Side-chain substitutions in a minibinder against a Hymenobacter WYL domain-containing protein

The chemical problem at this site was how to cover a surface of strands and loops where aromatic rings lay among hydroxyl groups and positive charges. A binder had to bury the rings without leaving the polar groups short of partners. The target was a WYL domain-containing protein from Hymenobacter sp. CRA2, and the binder was a 68-residue miniprotein. All structures and binding outcomes described here were computed, and none was measured.

Target sequence: MQPLYQAIRRQQVLRLHYRKFGAPEADERIVHPFVLKEYNHRWFLLARDQDFASVSTFALDRIVSFEPDSRTYRAEGLNPTDFFSEVIGATVPAVAAEEIRLLFRSGRGEYVLTKKLHHSQLEISRTGEELEISLRLRINRELETVLLGFGEDVEVLAPSSLRERIKQRLQRAAGLYFS

Starting binder sequence: GKMEKLMKRFMKFYAHFPDNFMDTAKDMAADPEADPEETMELLMDQMNLFLAQAGKYMPAFKELAAQQ

Here is the predicted structure of the unmutated complex.
């Protein structure tokens, strides 16, 4: 998962060896990866086939191997916006989008007002050095990574599941420094 | 010519979609635990992506047709 995510983020061309369902052998495909999405507890890579120009879906469990290429691709002709409507990043889990409420402290909110975290961002309140916003997102690791990047400057107010997840990750991280 | 080249590219693009669509459909059909709603979402995502990409060919065809 991580190397595929990095290829998507960097818009790297990939050489896949992919076994079609029921096929005895894998075929080589040169692809432009742009989304990882979950269906039926399985992960799929959505990628444009370089030779055919069409987008194909590739079950991760049927990717025999892959290698990143030094080449990058341009997103011209891809229409990925429907997949990003409910996520930060490029990973779309099979969960419902939820309202997420975030409180930014110590003036850190000015950055978030300048460049929205996601197009669903709405300002709930702004007082002094504090900014509360809402987002509507499917919770994924990329969202957690963004939140952890703010450190103590952000607090998750809702949902409680995300608040608890961030708390646990911060506790484990802090534990590394106390041993 | 340019029109012939564009037509060949479109036909390759068009012909490839059924193979991938059916590959996915067969895979999902073989899984007795597959949720029909999630299977349909996957197939519809494939269809919507195909249609969005097919739409990109229309301006190119119109431009070449205008040149006779």
């Amino acid at each position: 998962m991580q190397p595929l995510y990095q290829a998507i983020r960097r818009q790297q061309v990939l050489r896949l060896h992919y076994r079609k369902f029921g096929a005895p052998e894998a075929d080589e495909r040169i692809v432009h990866p742009f989304v990882l999405k979950e269906y039926n507890h399985r992960w799929f890579l959505l990628a444009r086939d370089q030779d055919f120009a069409s987008v194909s879906t590739f079950a991760l469990d049927r990717i025999v191997s892959f290698e990143p290429d030094s080449r990058t691709y341009r997103a011209e002709g891809l229409n990925p916006t429907d997949f990003f409507s409910e996520v930060i990043g490029a990973t779309v889990p099979a969960v419902a989008a939820e309202e997420i409420r975030l409180l930014f402290r110590s003036g850190r909110g000015e950055y978030v007002l300048t460049k929205k975290l996601h197009h669903s961002q709405l300002e709930i309140s702004r007082t002094g050095e504090e900014l509360e916003i809402s987002l509507r997102l499917r919770i994924n690791r990329e969202l957690e990574t963004v939140l952890l990047g703010f450190g103590e400057d952000v607090e998750v107010l809702a949902p409680s599941s995300l608040r608890e997840r961030i708390k646990q990750r911060l506790q484990r991280a802090a534990g590394l420094y106390f041993s | 010519g340019k029109m012939e080249k564009l037509m060949k590219r479109f036909m390759k693009f068009y012909a490839h979609f059924p193979d991938n669509f059916m590959d996915t459909a067969k895979d999902m059909a073989a899984d007795p635990e597959a949720d029909p709603e999630e299977t349909m979402e996957l197939l519809m995502d494939q269809m919507n992506l195909f249609l969005a990409q097919a739409g990109k060919y229309m301006p190119a065809f119109k431009e070449l047709a205008a040149q006779q």

The binder met the target with two helices. The first ran past the target's Phe52, Ser56, Phe21 and Arg62, and the second past the target's Tyr39, Lys37, Val55 and Phe83. Each variant was built on and compared with the template, meaning the best design so far, which was initially the starting binder.

The first variant changed the binder's His16 to Phe and Ala52 to Asn, and predicted affinity fell sharply. His16 had hydrogen-bonded to the target's Arg29 and Ser56 while resting against its Phe52, whereas Ala52 had no consistent contact. The variant could not be placed reliably on the target. A phenyl ring cannot replace histidine's hydrogen bonds, which may have mattered, but the two substitutions could not be judged separately. Neither was kept.

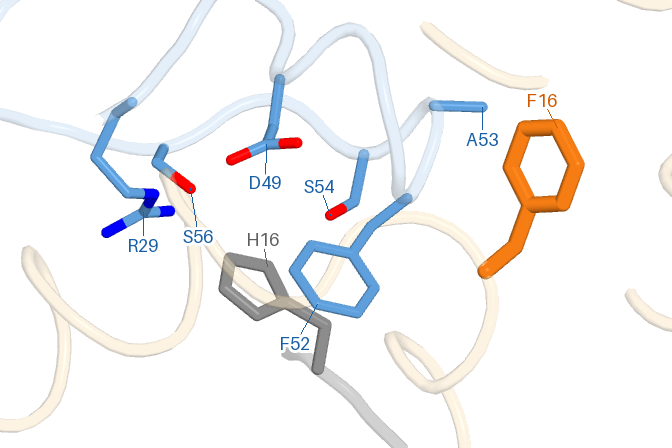
His16 to Phe, overlaid on the template's pose near the target's Arg29, Phe52 and Ser56, with the old side chain gray, the new one orange and target residues blue. Throughout, dashed lines are the polar contacts of just the one model drawn; the discussion ignores those that don't recur across predictions.

Changing the binder's Leu42 to Glu was predicted to weaken binding greatly. This leucine, in the second helix, had lain against the target's Tyr39, Phe44 and Thr57. No dependable pose emerged for the glutamate variant, and it was discarded. A likely reason was the cost of stripping water from a carboxylate in a largely aromatic setting.

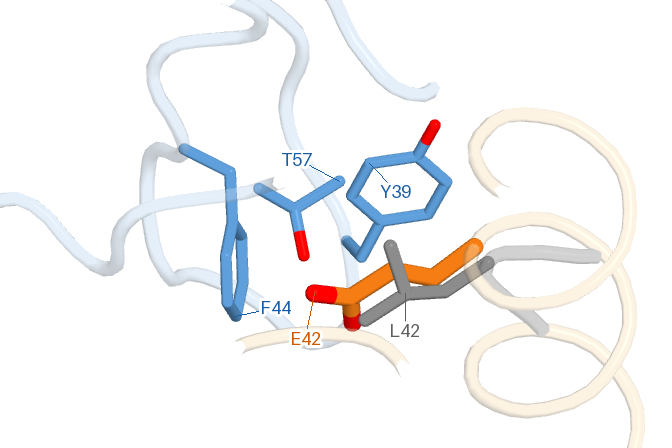
Leu42 to Glu, overlaid on the template's pose beside the target's Tyr39, Phe44 and Thr57.

With the binder's Lys12 changed to Phe, predicted affinity fell. Lysine, whose long side chain is mostly hydrocarbon, had leaned on the target's Phe52, but the new ring found no lasting partner. The binder's His16 also lost its hydrogen bonds to the target's Arg29 and Ser56, although the binder's Asp19 picked up a salt bridge to Arg29. Offering one ring to another had not produced stacking, and Lys12 stayed.

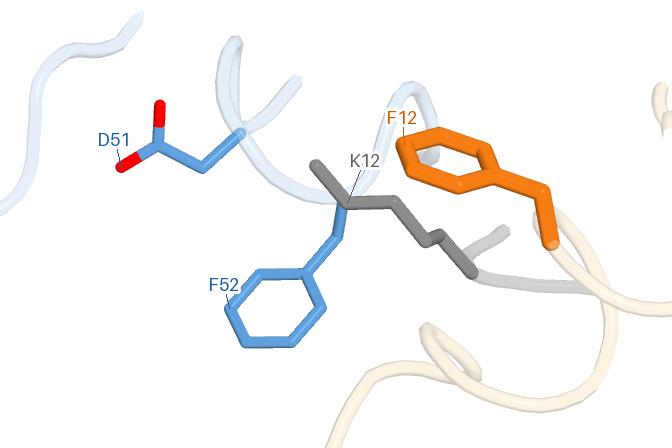
Lys12 to Phe, near the target's Asp51 and Phe52.

Substituting the binder's His16 to Asn was predicted to strengthen binding. Asparagine preserved the contact with the target's Phe52 and the hydrogen bond to Ser56, and bonded to Ser54 where histidine had bonded to Arg29. A compact amide can both donate and accept hydrogen bonds, which probably suited these serine hydroxyls. This variant became the template.

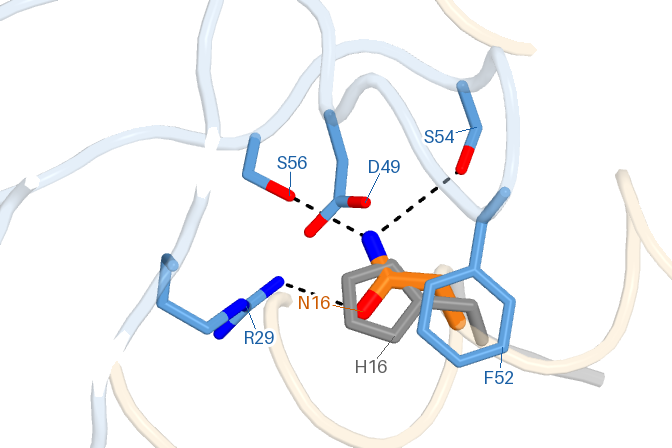
His16 to Asn, among the target's Arg29, Phe52, Ser54 and Ser56.

The next variant combined Asp45 to Gln with Gln53 to Ile in the binder's second helix, and predicted affinity dropped steeply. Asp45 had formed a salt bridge with the target's Lys37 and a hydrogen bond with Tyr39. Gln53 had hydrogen-bonded to the backbone of the target's Ala53 and Val55. The variant's position on the target was too uncertain to read new contacts. Losing the charge, the amide or both could have been responsible, and the pair was dropped.

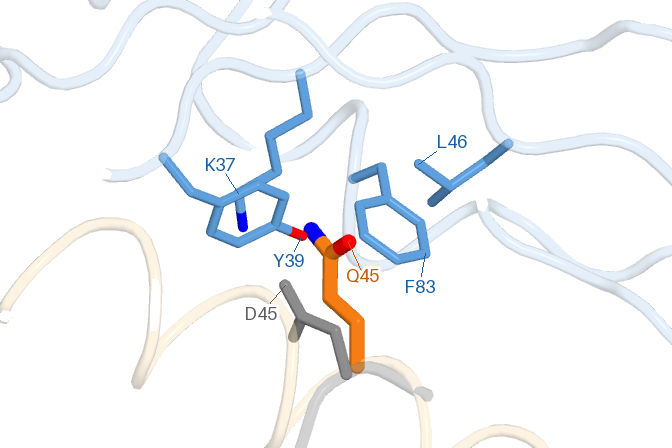
Asp45 to Gln, overlaid on the template's pose near the target's Lys37, Tyr39 and Phe83.

When the binder's Thr24 went to Leu and Leu49 to Ile, predicted affinity rose. Position 24 traded a hydrogen bond to the target's Thr57 for nonpolar contact with Thr57 and Phe44. In the template, Leu49 had touched only the target's Phe83, and isoleucine reached Val55 as well. Elsewhere, the binder's Asp23 gained a hydrogen bond to the target's Tyr18, and Asp19 lost a salt bridge to the target's Lys20. Better hydrophobic coverage was a plausible explanation, though neither substitution could be credited alone. Both were carried forward.

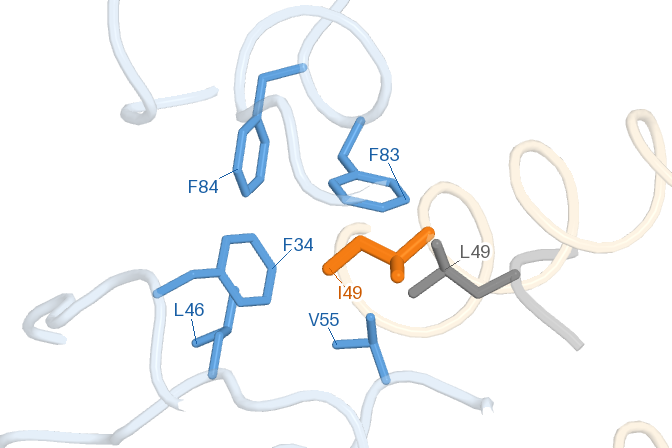
Leu49 to Ile, near the target's Phe34, Val55, Phe83 and Phe84.

The binder's Lys26 to Met left predicted affinity essentially unchanged. Both side chains lay against the target's Phe21, suggesting that this contact needed a flexible carbon chain more than a positive charge. The template kept its lysine.

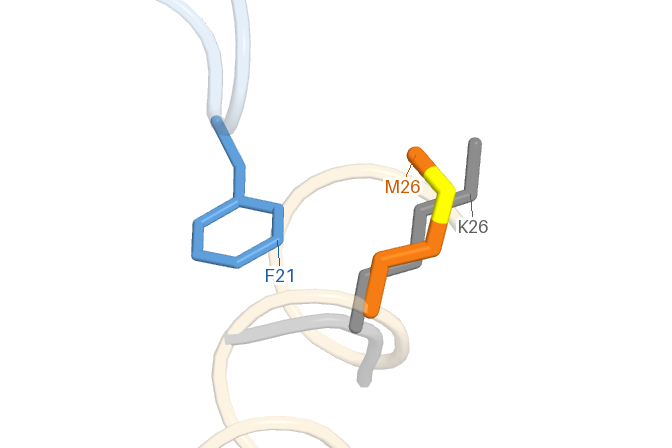
Lys26 to Met, beside the target's Phe21.

Pro18 to Val, in the binder's first helix, raised predicted affinity. Neither residue made steady contact with the target, so local contacts did not explain the result. Nearby, the binder's Phe13 gained contact with the target's Ala53 and a backbone hydrogen bond to Ser54, and Asp19 regained its salt bridge to the target's Lys20, while the bond to Tyr18 disappeared. Proline lacks the backbone NH that a helix normally uses, so removing it may have let the helix settle differently. Val18 joined the template.

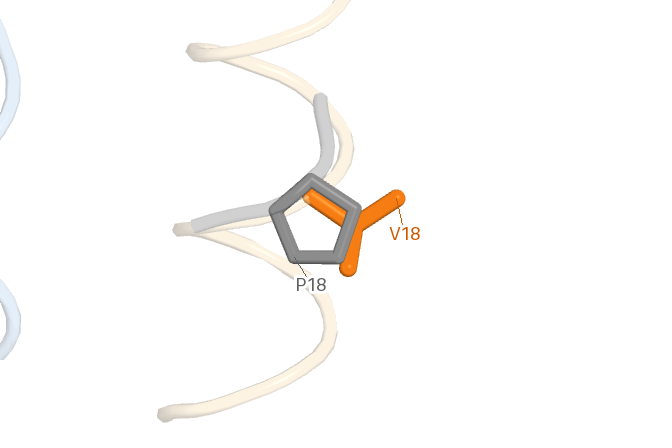
Pro18 to Val, with no target residue close enough to be drawn.

Shortening the binder's Gln46 to Asn made no appreciable difference to predicted binding. The smaller amide still hydrogen-bonded to the target's Thr57, although it no longer nestled against that residue. The extra reach appeared dispensable, but with nothing gained, Gln46 remained.

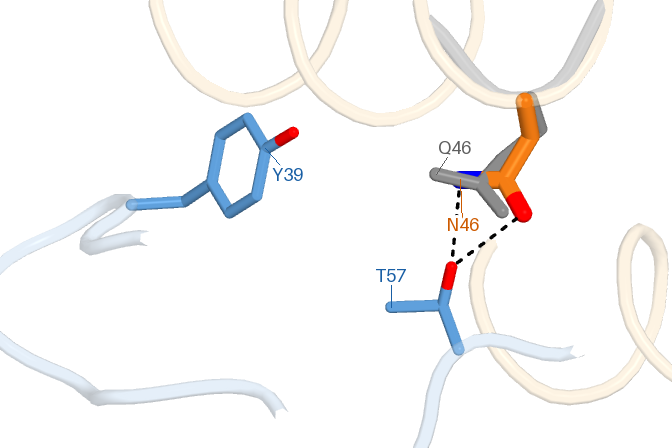
Gln46 to Asn, near the target's Tyr39 and Thr57.

After the binder's Gln53 was changed to Arg and Lys56 to Arg, predicted affinity held about level. Arg53 kept the hydrogen bond to the backbone of the target's Ala53 and still touched Val55, but it lost the bond to Val55's backbone and brought a positive charge near the target's Arg48. Position 56 merely grazed the target, at Gly77 before and Glu76 after. Retaining a hydrogen-bond donor at 53 may have made the pair tolerable. It was not adopted.

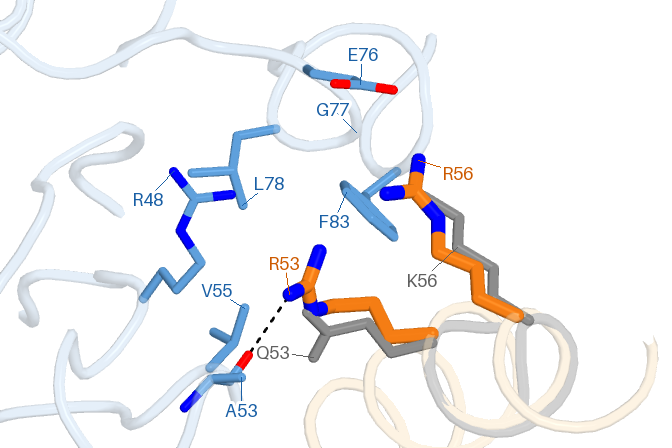
Gln53 to Arg and Lys56 to Arg, near the target's Arg48, Ala53, Val55, Glu76 and Gly77.

The binder's Leu42 to Asp was predicted to weaken binding. Leucine in this template touched the target's Tyr39 and Phe44, while aspartate touched only Tyr39. The binder's Met28 gained contact with both rings, but its Asp35 and Phe13 lost backbone hydrogen bonds to the target's Asn40 and Ser54, respectively. As with glutamate, a negative charge seemed ill suited to this aromatic patch, and leucine was retained.

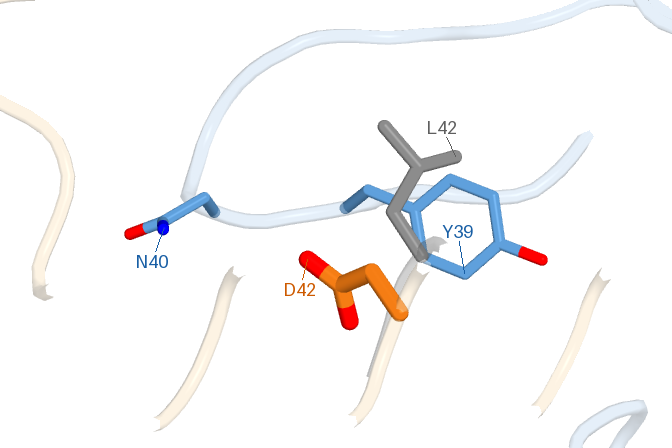
Leu42 to Asp, with the earlier binder overlaid on the new pose, near the target's Tyr39 and Asn40.

Trimming the binder's Leu42 to Val left predicted affinity much as it was. Valine also touched the target's Tyr39 without reaching Phe44, and the binder's Met28 again met Phe44. Since aspartate had shown the same pattern, its penalty more likely came from charge than from the missing contact. The template did not change.

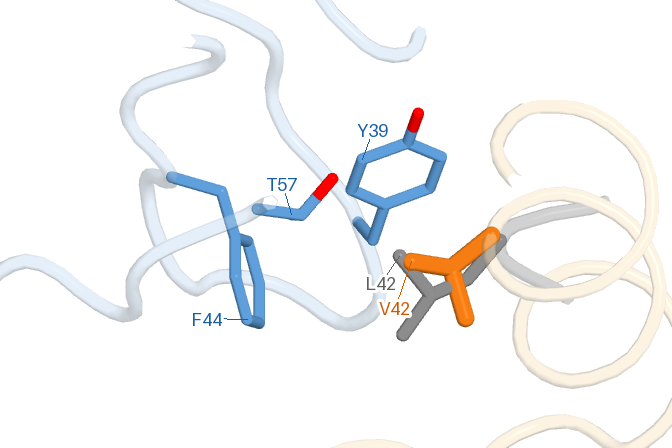
Leu42 to Val, near the target's Tyr39, Phe44 and Thr57.

For the binder's Leu24 to Pro, predicted binding was about the same. Proline stayed against the target's Thr57 but lost Phe44. Polar contacts along the first helix were reshuffled: the binder's Asn20 gained hydrogen bonds to the target's Lys20 and Arg29, while Asn16 lost its bond to the target's Ser56. These changes may have offset one another, and they cautioned against treating either the Phe44 contact or the absence of proline as essential. Leu24 stayed.

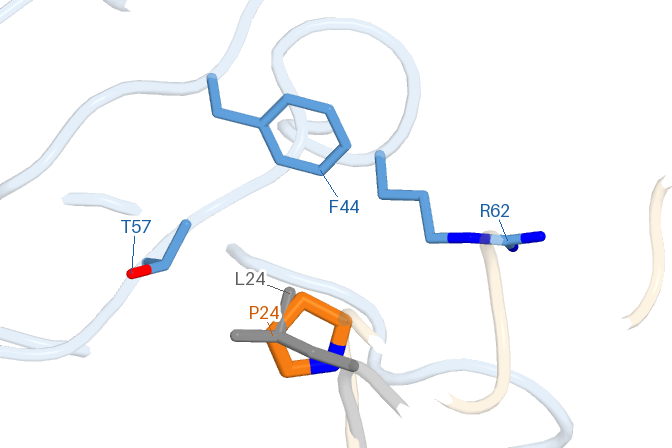
Leu24 to Pro, near the target's Phe44, Thr57 and Arg62.

Changing the binder's Lys26 to Arg neither raised nor lowered predicted affinity appreciably. Arginine rested on the target's Phe21, as lysine and methionine had, so any of these long side chains seemed adequate. The substitution was not taken up.

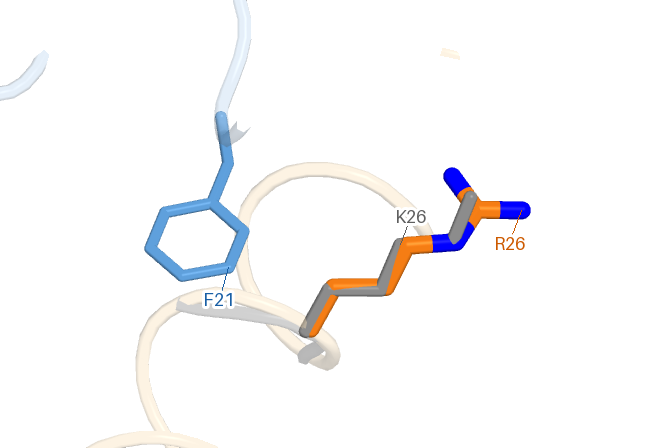
Lys26 to Arg, beside the target's Phe21.

The binder's Leu42 to Tyr brought a large fall in predicted affinity. Despite its size, tyrosine contacted the target's Tyr39 but not Phe44. The binder's Thr39 lost its hydrogen bond to the target's Asn40, and the distant Phe13 lost its backbone bond to the target's Ser54. A bulky, rigid ring with a polar tip may have pushed the binder out of register. This variant was set aside.

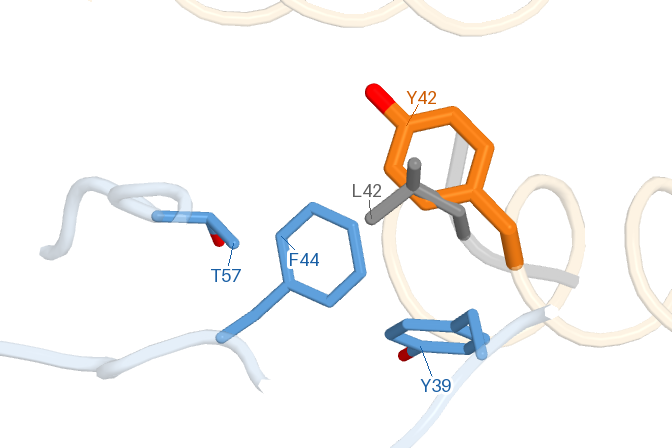
Leu42 to Tyr, near the target's Tyr39, Phe44 and Thr57.

The binder's Gln53 to Ile, this time alone, was predicted to weaken binding. Isoleucine maintained contact with the target's Val55 but could not hydrogen-bond to the backbone there or at Ala53. The binder's Glu41 also lost a salt bridge to the target's Arg138, although its Lys56 gained one to the target's Asp82. Glutamine and arginine could both donate to that backbone, so the missing donor was a likely cause, and Gln53 was kept. The fall was smaller than when Asp45 had also been changed, hinting that the aspartate mattered too, though the templates differed.

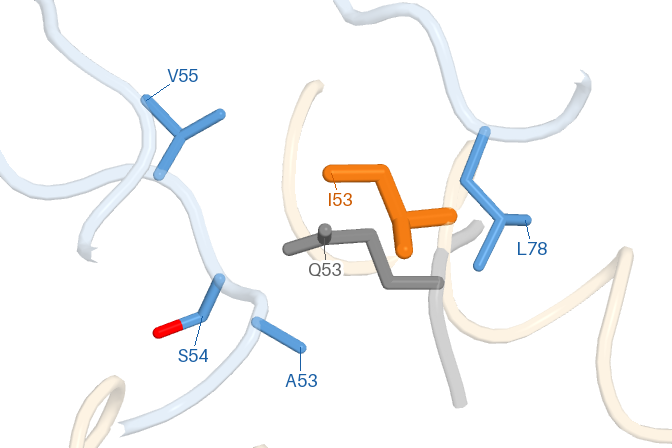
Gln53 to Ile, near the target's Ala53, Ser54, Val55 and Leu78.

The best design overall carried His16 to Asn, Pro18 to Val, Thr24 to Leu and Leu49 to Ile. It was predicted to bind much more strongly than the starting binder, and its interface was modelled with confidence.

Final binder sequence: GKMEKLMKRFMKFYANFVDNFMDLAKDMAADPEADPEETMELLMDQMNIFLAQAGKYMPAFKELAAQQ

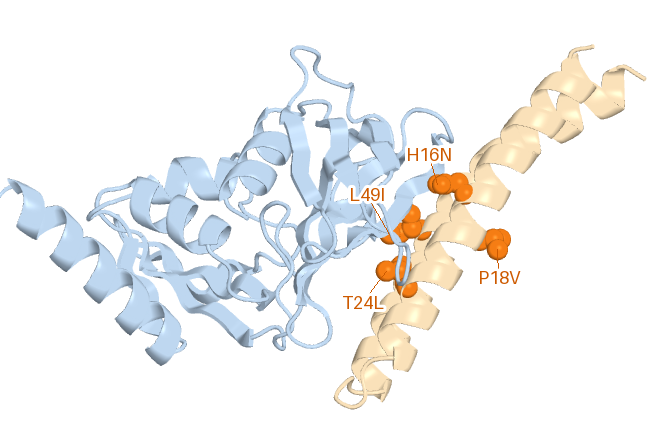
The final complex, with the target pale blue, the binder pale orange and the side chains that differ from the start shown as orange spheres.

Against this target, the predictions favored a modest aliphatic side chain, leucine or valine, at binder position 42 beside the target's Tyr39. They favored a small amide at 16 for the target's Ser54 and Ser56, and a hydrogen-bond donor at 53 for the backbone around the target's Ala53. Leu24 and Ile49 were favored as a pair, covering the target's Phe44, Val55 and Phe83, and valine was preferred to proline at 18. Binder positions 26 and 46 were more forgiving, accepting several long side chains and either amide, respectively.

The final model also paired the binder's Asp23 and Asp27 with the target's Arg62, and its Glu41 and Asp45 with the target's Lys37, although none of these acids was tested alone. The changes that the predictions argued against were an acid or tyrosine at binder position 42, phenylalanine in place of Lys12, isoleucine at 53 and, less certainly, phenylalanine at 16 or loss of the charge at 45.